# Design review: a minibinder against ribonuclease VapC

The target is ribonuclease VapC from a Bacillota bacterium.

Target sequence: MRAVKVFVDTSAWIALLALKDAHHIHAEGAFAGLLAGNALVVTSNYIVDETVTWLRMRAGYEVAVSFREIIYQSQECSRLHLAWITEPIERKAWELFTRHPGLKLSLTDCTTAVLAAQLKLHIWSYDSDFAAIGCSVWAD

Starting binder sequence: MDKEIKKLLKEIREELEKSIEDKDAQEILLSIFVNLIAGLSDKQKKKYIRRFLRFLKRNRKRLKDDDDDN

Structure prediction before any mutation:
Amino acid sequence: MRAVKVFVDTSAWIALLALKDAHHIHAEGAFAGLLAGNALVVTSNYIVDETVTWLRMRAGYEVAVSFREIIYQSQECSRLHLAWITEPIERKAWELFTRHPGLKLSLTDCTTAVLAAQLKLHIWSYDSDFAAIGCSVWAD
Amino acid sequence: MDKEIKKLLKEIREELEKSIEDKDAQEILLSIFVNLIAGLSDKQKKKYIRRFLRFLKRNRKRLKDDDDDN
């Protein structure tokens, strides 16, 4: 029985993956704590796309492909749920994106917001814009 | 910890060292993997560790072939 479900966004993955990220120490401890508590980690294919691309450019090909493999294997063992951005989700994300022209939300942020609302998840992110659009932000 | 699991995790560490020069990146990837499998039974841990090990070995071979095939 899982106690906690947390949606991990790109900023949280990068904080975990990059030793020099300002949030790395917090991210490392939070991730270990979540998994020790049997949490389900949720992310999306748009988030994985951004993270793998970042890794390819900043950490190298081998790191990028290894990270992706770890994510996909974790889905098979039920410790991670990889949510797919479907056409209906993308349309809802686009509506959200256009509703907030004064915020610096990416379309990927909006897909995260839509998914997190549908799945009733808290979002683990180091970017502040999610709270501004009414999302539940995870705090350890 | 199961003696075989310890051996298999050491093999993953060795394969990461062959493929990735950045030692911090090696340790971070291993830590993420270990955390994600930590709650599984020993039988399931062995299954996923062996699968990841096969991936690392296959991926290293593919990259070597690509470097030399032109």
């Amino acid at each position: 029985m899982r106690a906690v479900k947390v949606f991990v966004d790109t900023s949280a993955w990068i904080a975990l993956l990059a030793l020099k990220d300002a949030h790395h120490i917090h991210a490392e401890g939070a991730f270990a704590g979540l998994l020790a508590g049997n949490a389900l980690v949720v992310t999306s294919n748009y988030i994985v796309d951004e993270t793998v691309t970042w890794l390819r450019m900043r950490a190298g090909y081998e790191v990028a492909v290894s990270f992706r493999e770890i994510i996909y294997q974790s889905q098979e063992c039920s410790r991670l749920h990889l949510a797919w951005i479907t056409e209906p989700i993308e349309r809802k994300a686009w509506e959200l994106f256009t509703r907030h022209p004064g915020l610096k939300l990416s379309l990927t942020d909006c897909t995260t917001a839509v998914l997190a609302a549908q799945l009733k998840l808290h979002i683990w992110s180091y970017d502040s814009d999610f709270a501004a659009i009414g999302c539940s932000v995870w705090a350890d | 910890m199961d003696k075989e699991i310890k051996k298999l995790l050491k093999e993953i560490r060795e394969e990461l060292e062959k493929s990735i020069e950045d030692k911090d990146a090696q340790e971070i990837l291993l830590s993420i993997f270990v955390n994600l499998i930590a709650g599984l039974s020993d039988k399931q841990k062995k299954k996923y560790i062996r699968r990841f090990l096969r991936f690392l070995k296959r991926n290293r071979k593919r990259l070597k072939d690509d470097d030399d095939d032109n």

Every structure and binding outcome here comes from computation rather than experiment.

## Helix 3 edges and the face of helix 2

The first design changes the binder from R to K at position 51 and L to K at position 63. Relative to the starting sequence, which is the initial reference, this makes an equivalent binder by prediction. K51 keeps the arginine's positive charge, its salt bridge to target E76 and its contact with Q73. L63 rests against target Y61 and E62, whereas K63 only grazes E62. The reference stands.

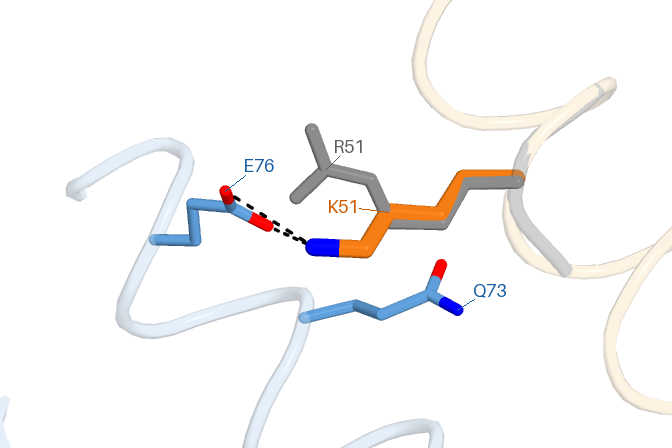
R to K at position 51 beside target Q73 and E76, with the old side chain gray, the new one orange and target residues blue. Throughout, dashed lines are the polar contacts of just the one model drawn; a bond that most other predictions lack is treated as absent in the text.

I to V at position 32 and N to Q at position 35, applied together, yield a binder modelled as equivalent to the reference. The shorter valine keeps target L16 and F31 but no longer reaches L17. The glutamine keeps target F31 and A32 but gives up L35. New contacts, from binder Y48 to target Q73 and binder F52 to target S66, may offset these losses. Neither replacement is kept.

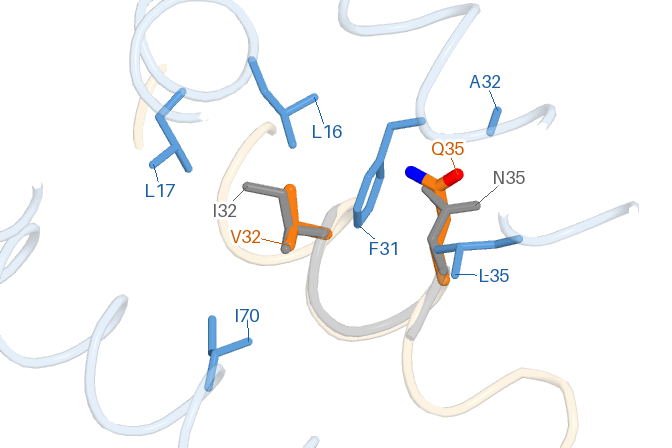
I to V at position 32 and N to Q at position 35, among target L16, L17, F31, A32 and L35.

Predicted affinity following I to L at position 20 and L to Y at position 36 turns out much lower. L20 loses the isoleucine's hold on target E62 and V63. Y36 keeps target S74 and meets R79, but leaves the nonpolar F31 and L35, while binder N35 comes away from target F31 and A32. New hydrogen bonds from binder S19 and E21 apparently cannot repay the lost packing. Either replacement could be responsible, and both are dropped.

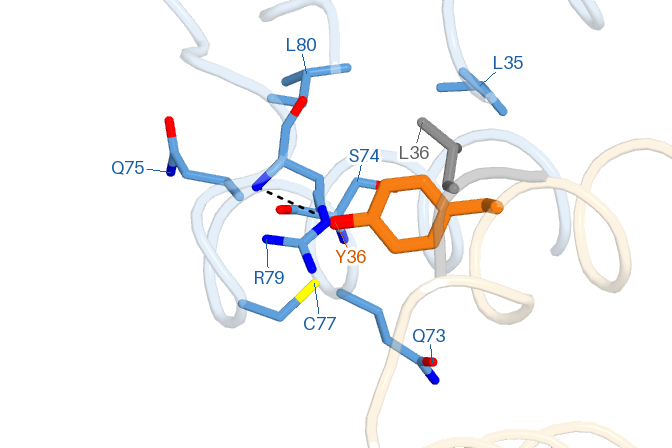
L to Y at position 36, with target L35, S74, R79 and L80.

Relative to the reference, L to T at position 29 with L to W at position 36 is predicted to make a far poorer binder. The tryptophan keeps the leucine's partners and adds target V41, I70, R79 and L80. However, L29 sits against target V63, F67 and I70, and the small, polar threonine only skims that area. Binder I32 also loses target F31. Uncovering this hydrophobic surface may outweigh the added contacts, though the tryptophan's own effect cannot be separated.

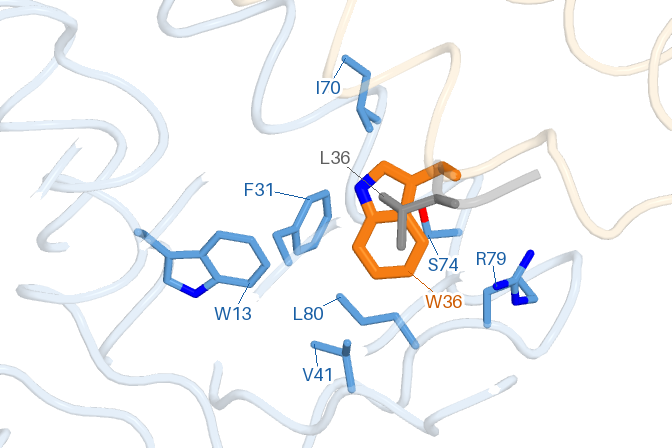
L to W at position 36, surrounded by target W13, F31, V41, I70, S74, R79 and L80.

## Around target L19 and along the helix bearing S66

I to L at position 28 and F to Y at position 52 yield a much looser binder in the model. L28 retains target L17, L19 and H24 and adds A18. Y52 stays on target I70 but trades contact with E69 for a hydrogen bond to S66. Burying a hydroxyl costs it its interactions with water, which one hydrogen bond may not repay; the leucine's different branching could also matter.

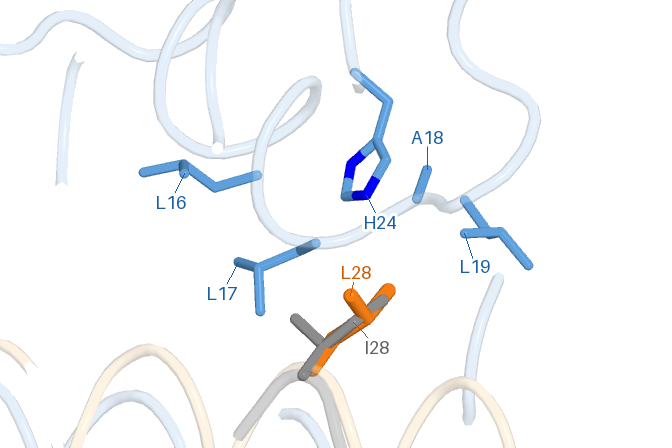
I to L at position 28, near target L17, A18, L19 and H24.

After D to W at position 24 and L to N at position 56, computed affinity turns out far lower. For all its size, W24 touches only target L19, as the aspartate does, and binder I28 loses its contact with that residue. N56 forms a hydrogen bond to target S66, which the leucine merely brushes. Disturbed packing around target L19 is one possible cause, and asparagine's poorer fit in a helix is another.

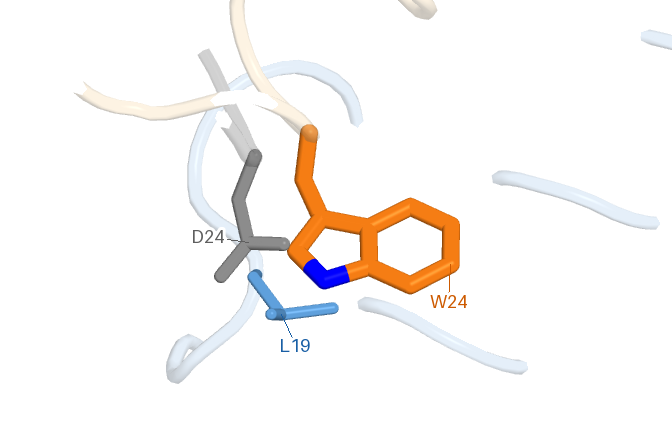
D to W at position 24, next to target L19.

Relative to the reference, still the starting sequence, E to D at position 21 and Y to E at position 48 make a better predicted binder. Neither residue at position 21 holds a lasting contact with the target. Y48 lies against target E76 and C77 and hydrogen-bonds to the E76 backbone. E48 keeps target C77 and instead bonds to Q73 through both side chain and backbone, while binder L40 gains target R79. The contacts point to position 48, though it is not tested alone. Both replacements enter the new reference.

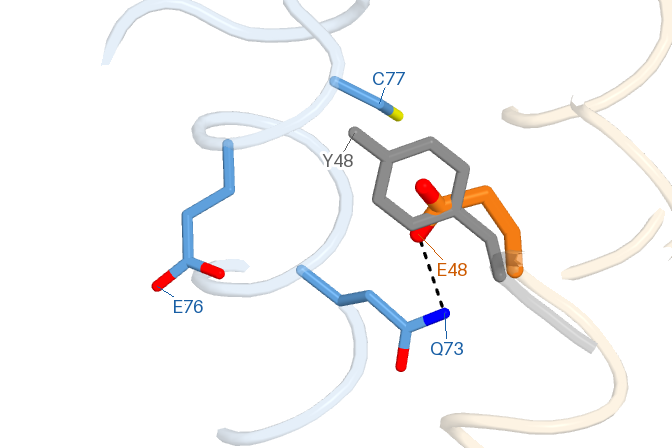
Y to E at position 48, with target Q73, E76 and C77.

Applied to this new reference, I to L at position 28 and F to Y at position 33 are expected to yield a looser binder. L28 keeps target L17 and L19 but exchanges H24 for A18. Y33 meets target I70 just as phenylalanine does, with no hydrogen bond to the target for its hydroxyl, and binder F55 loses target S66. Both designs carrying L28 fall behind, suggesting that isoleucine fits better, although each has a second replacement.

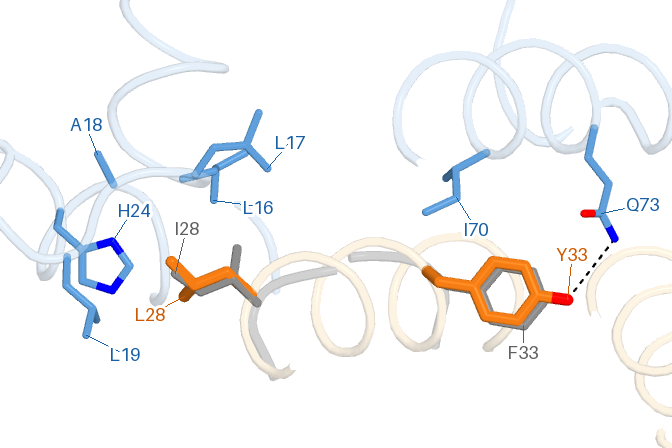
I to L at position 28 and F to Y at position 33, with target L17, A18, L19, H24 and I70.

Predicted affinity following R to K at position 51 and L to K at position 63, now on the updated reference, turns out about the same. Lysine again preserves the salt bridge to target E76, and K63 again lets go of target Y61. Elsewhere, binder N59 gains a hydrogen bond to target E62 and binder F55 loses target S66. Either positive side chain seems to serve at position 51, and the reference stays.

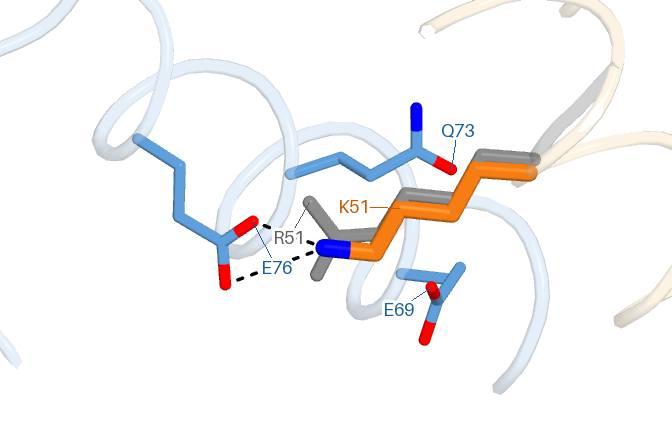
R to K at position 51, with target E69, Q73 and E76.

Compared with the reference, I to Y at position 28 and F to Y at position 52 make a far poorer binder in the prediction. Y28 touches the same target residues as isoleucine: L17, L19 and H24. Y52 keeps target E69 and I70 and adds a hydrogen bond to S66. Binder L29 gains target L17, while binder N35 loses target L35. These modest shifts do not explain so large a drop, but Y52 is common to two large declines, which makes its hydroxyl a suspect.

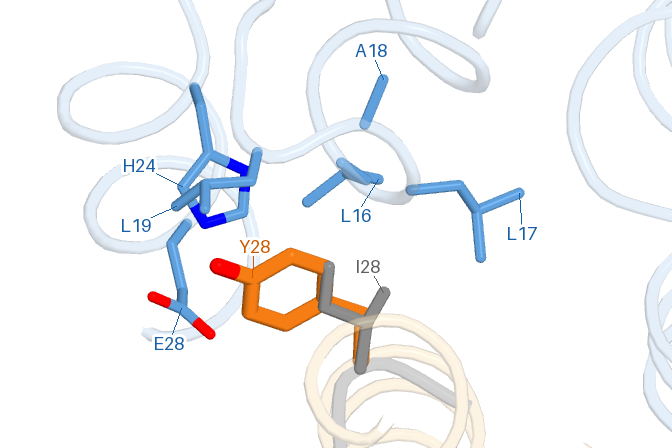
I to Y at position 28, among target L16, L17, L19, H24 and E28.

## The acidic rim and the nonpolar patch at target F31

S to Y at position 19 and D to Y at position 67, applied to the reference, yield a binder of about equal computed affinity. Y19 leans on target E62 as the serine does, and position 67 has no stable target contact before or after. The added rings find no new partners, which may be why little changes. Neither is carried forward.

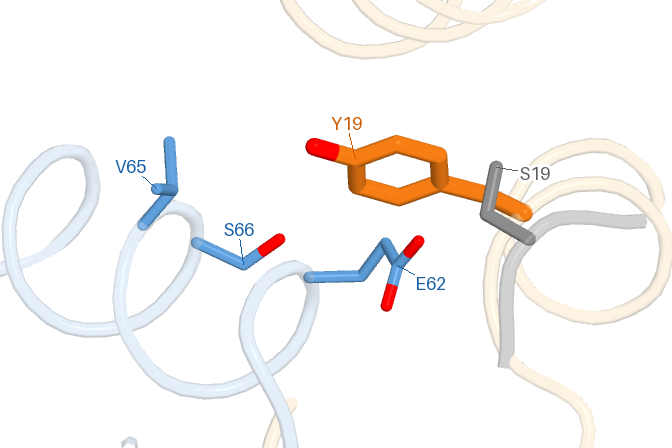
S to Y at position 19, near target E62, V65 and S66.

Modelled affinity following N to L at position 35 and E to Y at position 48 turns out much lower. The new leucine contacts target F31 and L35 but misses A32. Restoring Y48 exchanges the hydrogen bonds to target Q73 for one to the E76 backbone. Binder L40 also loses target R79, and binder F55 loses target S66. This supports a role for E48, though the leucine may share the blame.

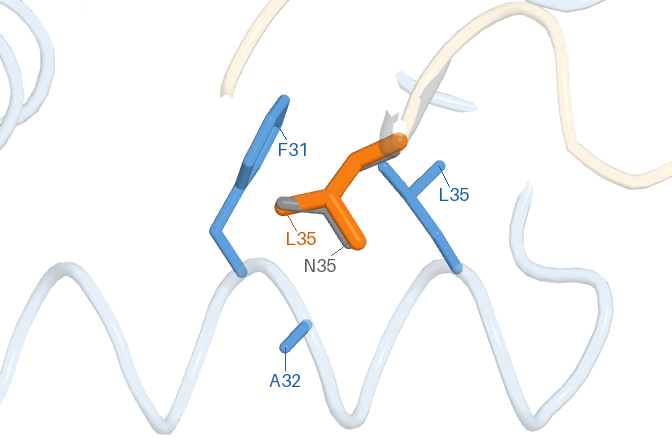
N to L at position 35, facing target F31, A32 and L35.

Relative to the reference, E to R at position 48 and F to Y at position 55 are predicted to make a poorer binder. R48 hydrogen-bonds to the target backbone at Q73, Q75 and E76, but lacks the glutamate's contact with C77, and binder L40 again loses target R79. Y55 keeps target V65 and E69 while leaving S66. A positive charge near target E76 might look attractive, yet the results so far suggest that the glutamate's local fit matters more.

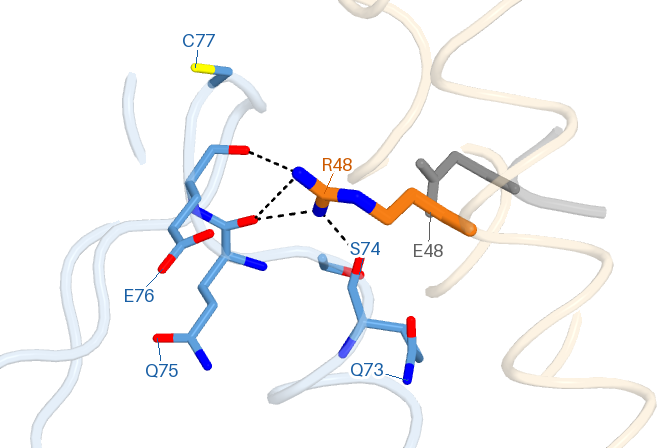
E to R at position 48, alongside target Q73, S74, Q75, E76 and C77.

L to Y at position 40 and F to Y at position 55 yield a far looser predicted binder. In the reference, L40 lies on target C77 and R79, and F55 covers target V65, S66 and E69. The variant cannot be placed reliably on the target, so its contacts offer no explanation. Both designs with Y55 do worse, though neither isolates it.

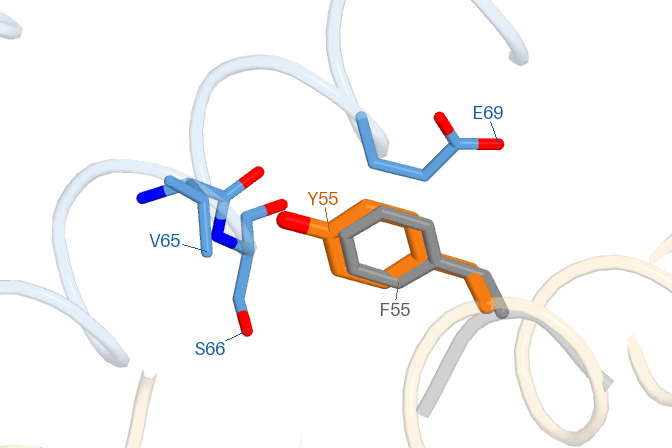
F to Y at position 55, with the variant superimposed on the reference's pose beside target V65, S66 and E69.

Following L to K at position 63 and D to N at position 69, expected affinity is essentially unchanged. K63 keeps target E62 and loses Y61, while binder position 69 makes no persistent target contact with either side chain. As in the earlier lysine designs, the contact between binder L63 and target Y61 appears dispensable. The reference is retained.

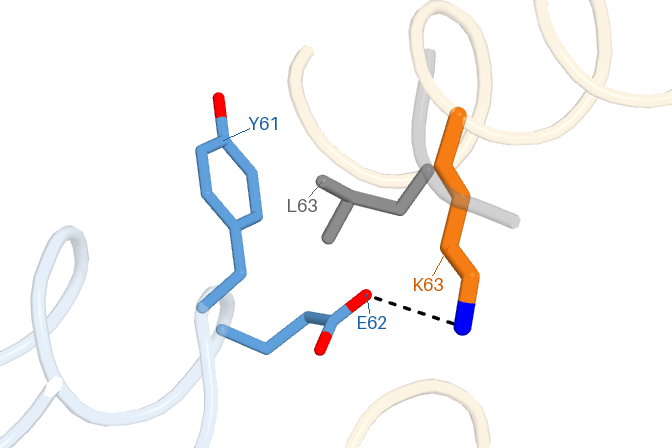
L to K at position 63, beside target Y61 and E62.

Against the reference, D to N at position 24 and F to R at position 55 make a much poorer binder in the model. N24 preserves the contact with target L19. R55 abandons target V65, S66 and E69 for a salt bridge with E76, and binder F52 loses target E69 too. Although this target helix is acidic, a new charge pair seems a poor substitute for phenyl rings lying along it. Removing the charge at binder position 24 may also contribute.

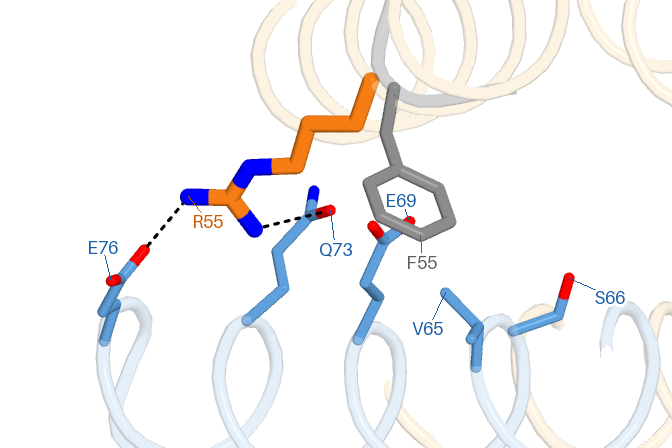
F to R at position 55, with target V65, S66, E69, Q73 and E76.

L to F at position 36 and N to L at position 59, applied to the reference, yield a tighter predicted binder. F36 keeps target F31, L35 and S74 and the backbone hydrogen bond to R79. It also gains packing against target W13, V41, I70, R79 and L80. Where N59 hardly reaches target Y61 and V65, L59 settles against both and against E62. Each replacement plausibly buries more nonpolar surface, so neither gets sole credit. Both are kept.

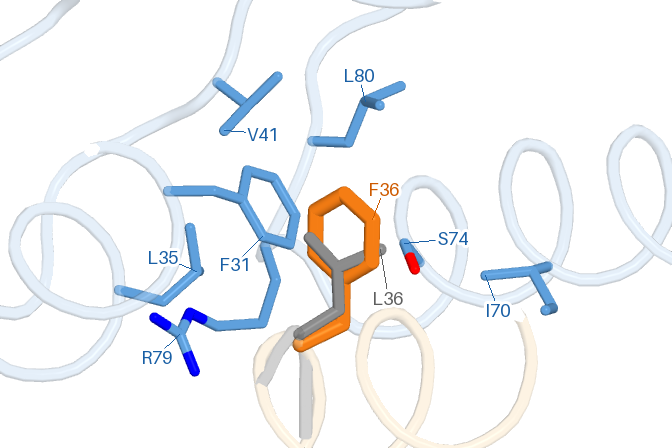
L to F at position 36, among target F31, L35, V41, I70, S74, R79 and L80.

## The interface as a whole

The best design overall carries E to D at position 21, L to F at position 36, Y to E at position 48 and N to L at position 59. Its interface is modelled with confidence, and it is predicted to bind better than the starting design.

Final binder sequence: MDKEIKKLLKEIREELEKSIDDKDAQEILLSIFVNFIAGLSDKQKKKEIRRFLRFLKRLRKRLKDDDDDN

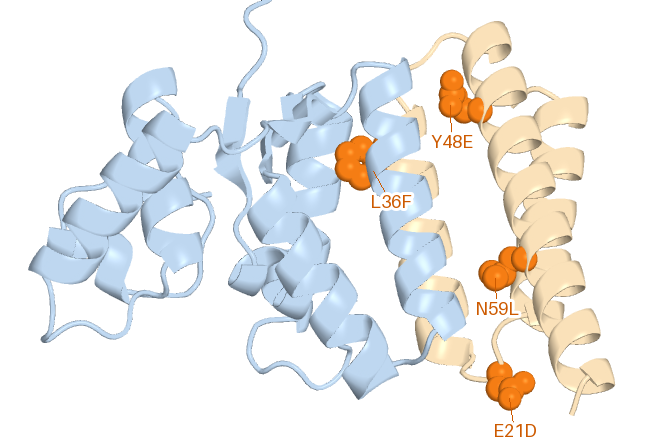
The final complex, with the target pale blue, the binder pale orange and side chains that differ from the start as orange spheres.

The predictions favor a hydrophobic face on binder helix 2: I28 against target L17, L19 and H24; L29 and F33 around target I70; I or V at position 32; and F36 in the pocket lined by target W13, F31, V41 and L80. A polar amide, N or Q, suits position 35, and binder L40 covers target C77 and R79.

On binder helix 3, they favor E48 hydrogen-bonded to target Q73, R or K at position 51 paired with target E76, F52 and F55 along the target helix from V65 to I70, and L59 against target Y61. Binder positions 19, 63, 67 and 69 tolerate the replacements tried.

Because replacements come in pairs, the cautions are inferences. The predictions disfavor designs that swap interface phenylalanines for tyrosine, alter I28 or D24, or put polar side chains at positions 29, 55 or 56. Designs with Y or W at position 36, or Y at position 40, also fare badly. Above all, they argue against giving up nonpolar packing to gain a hydrogen bond or salt bridge.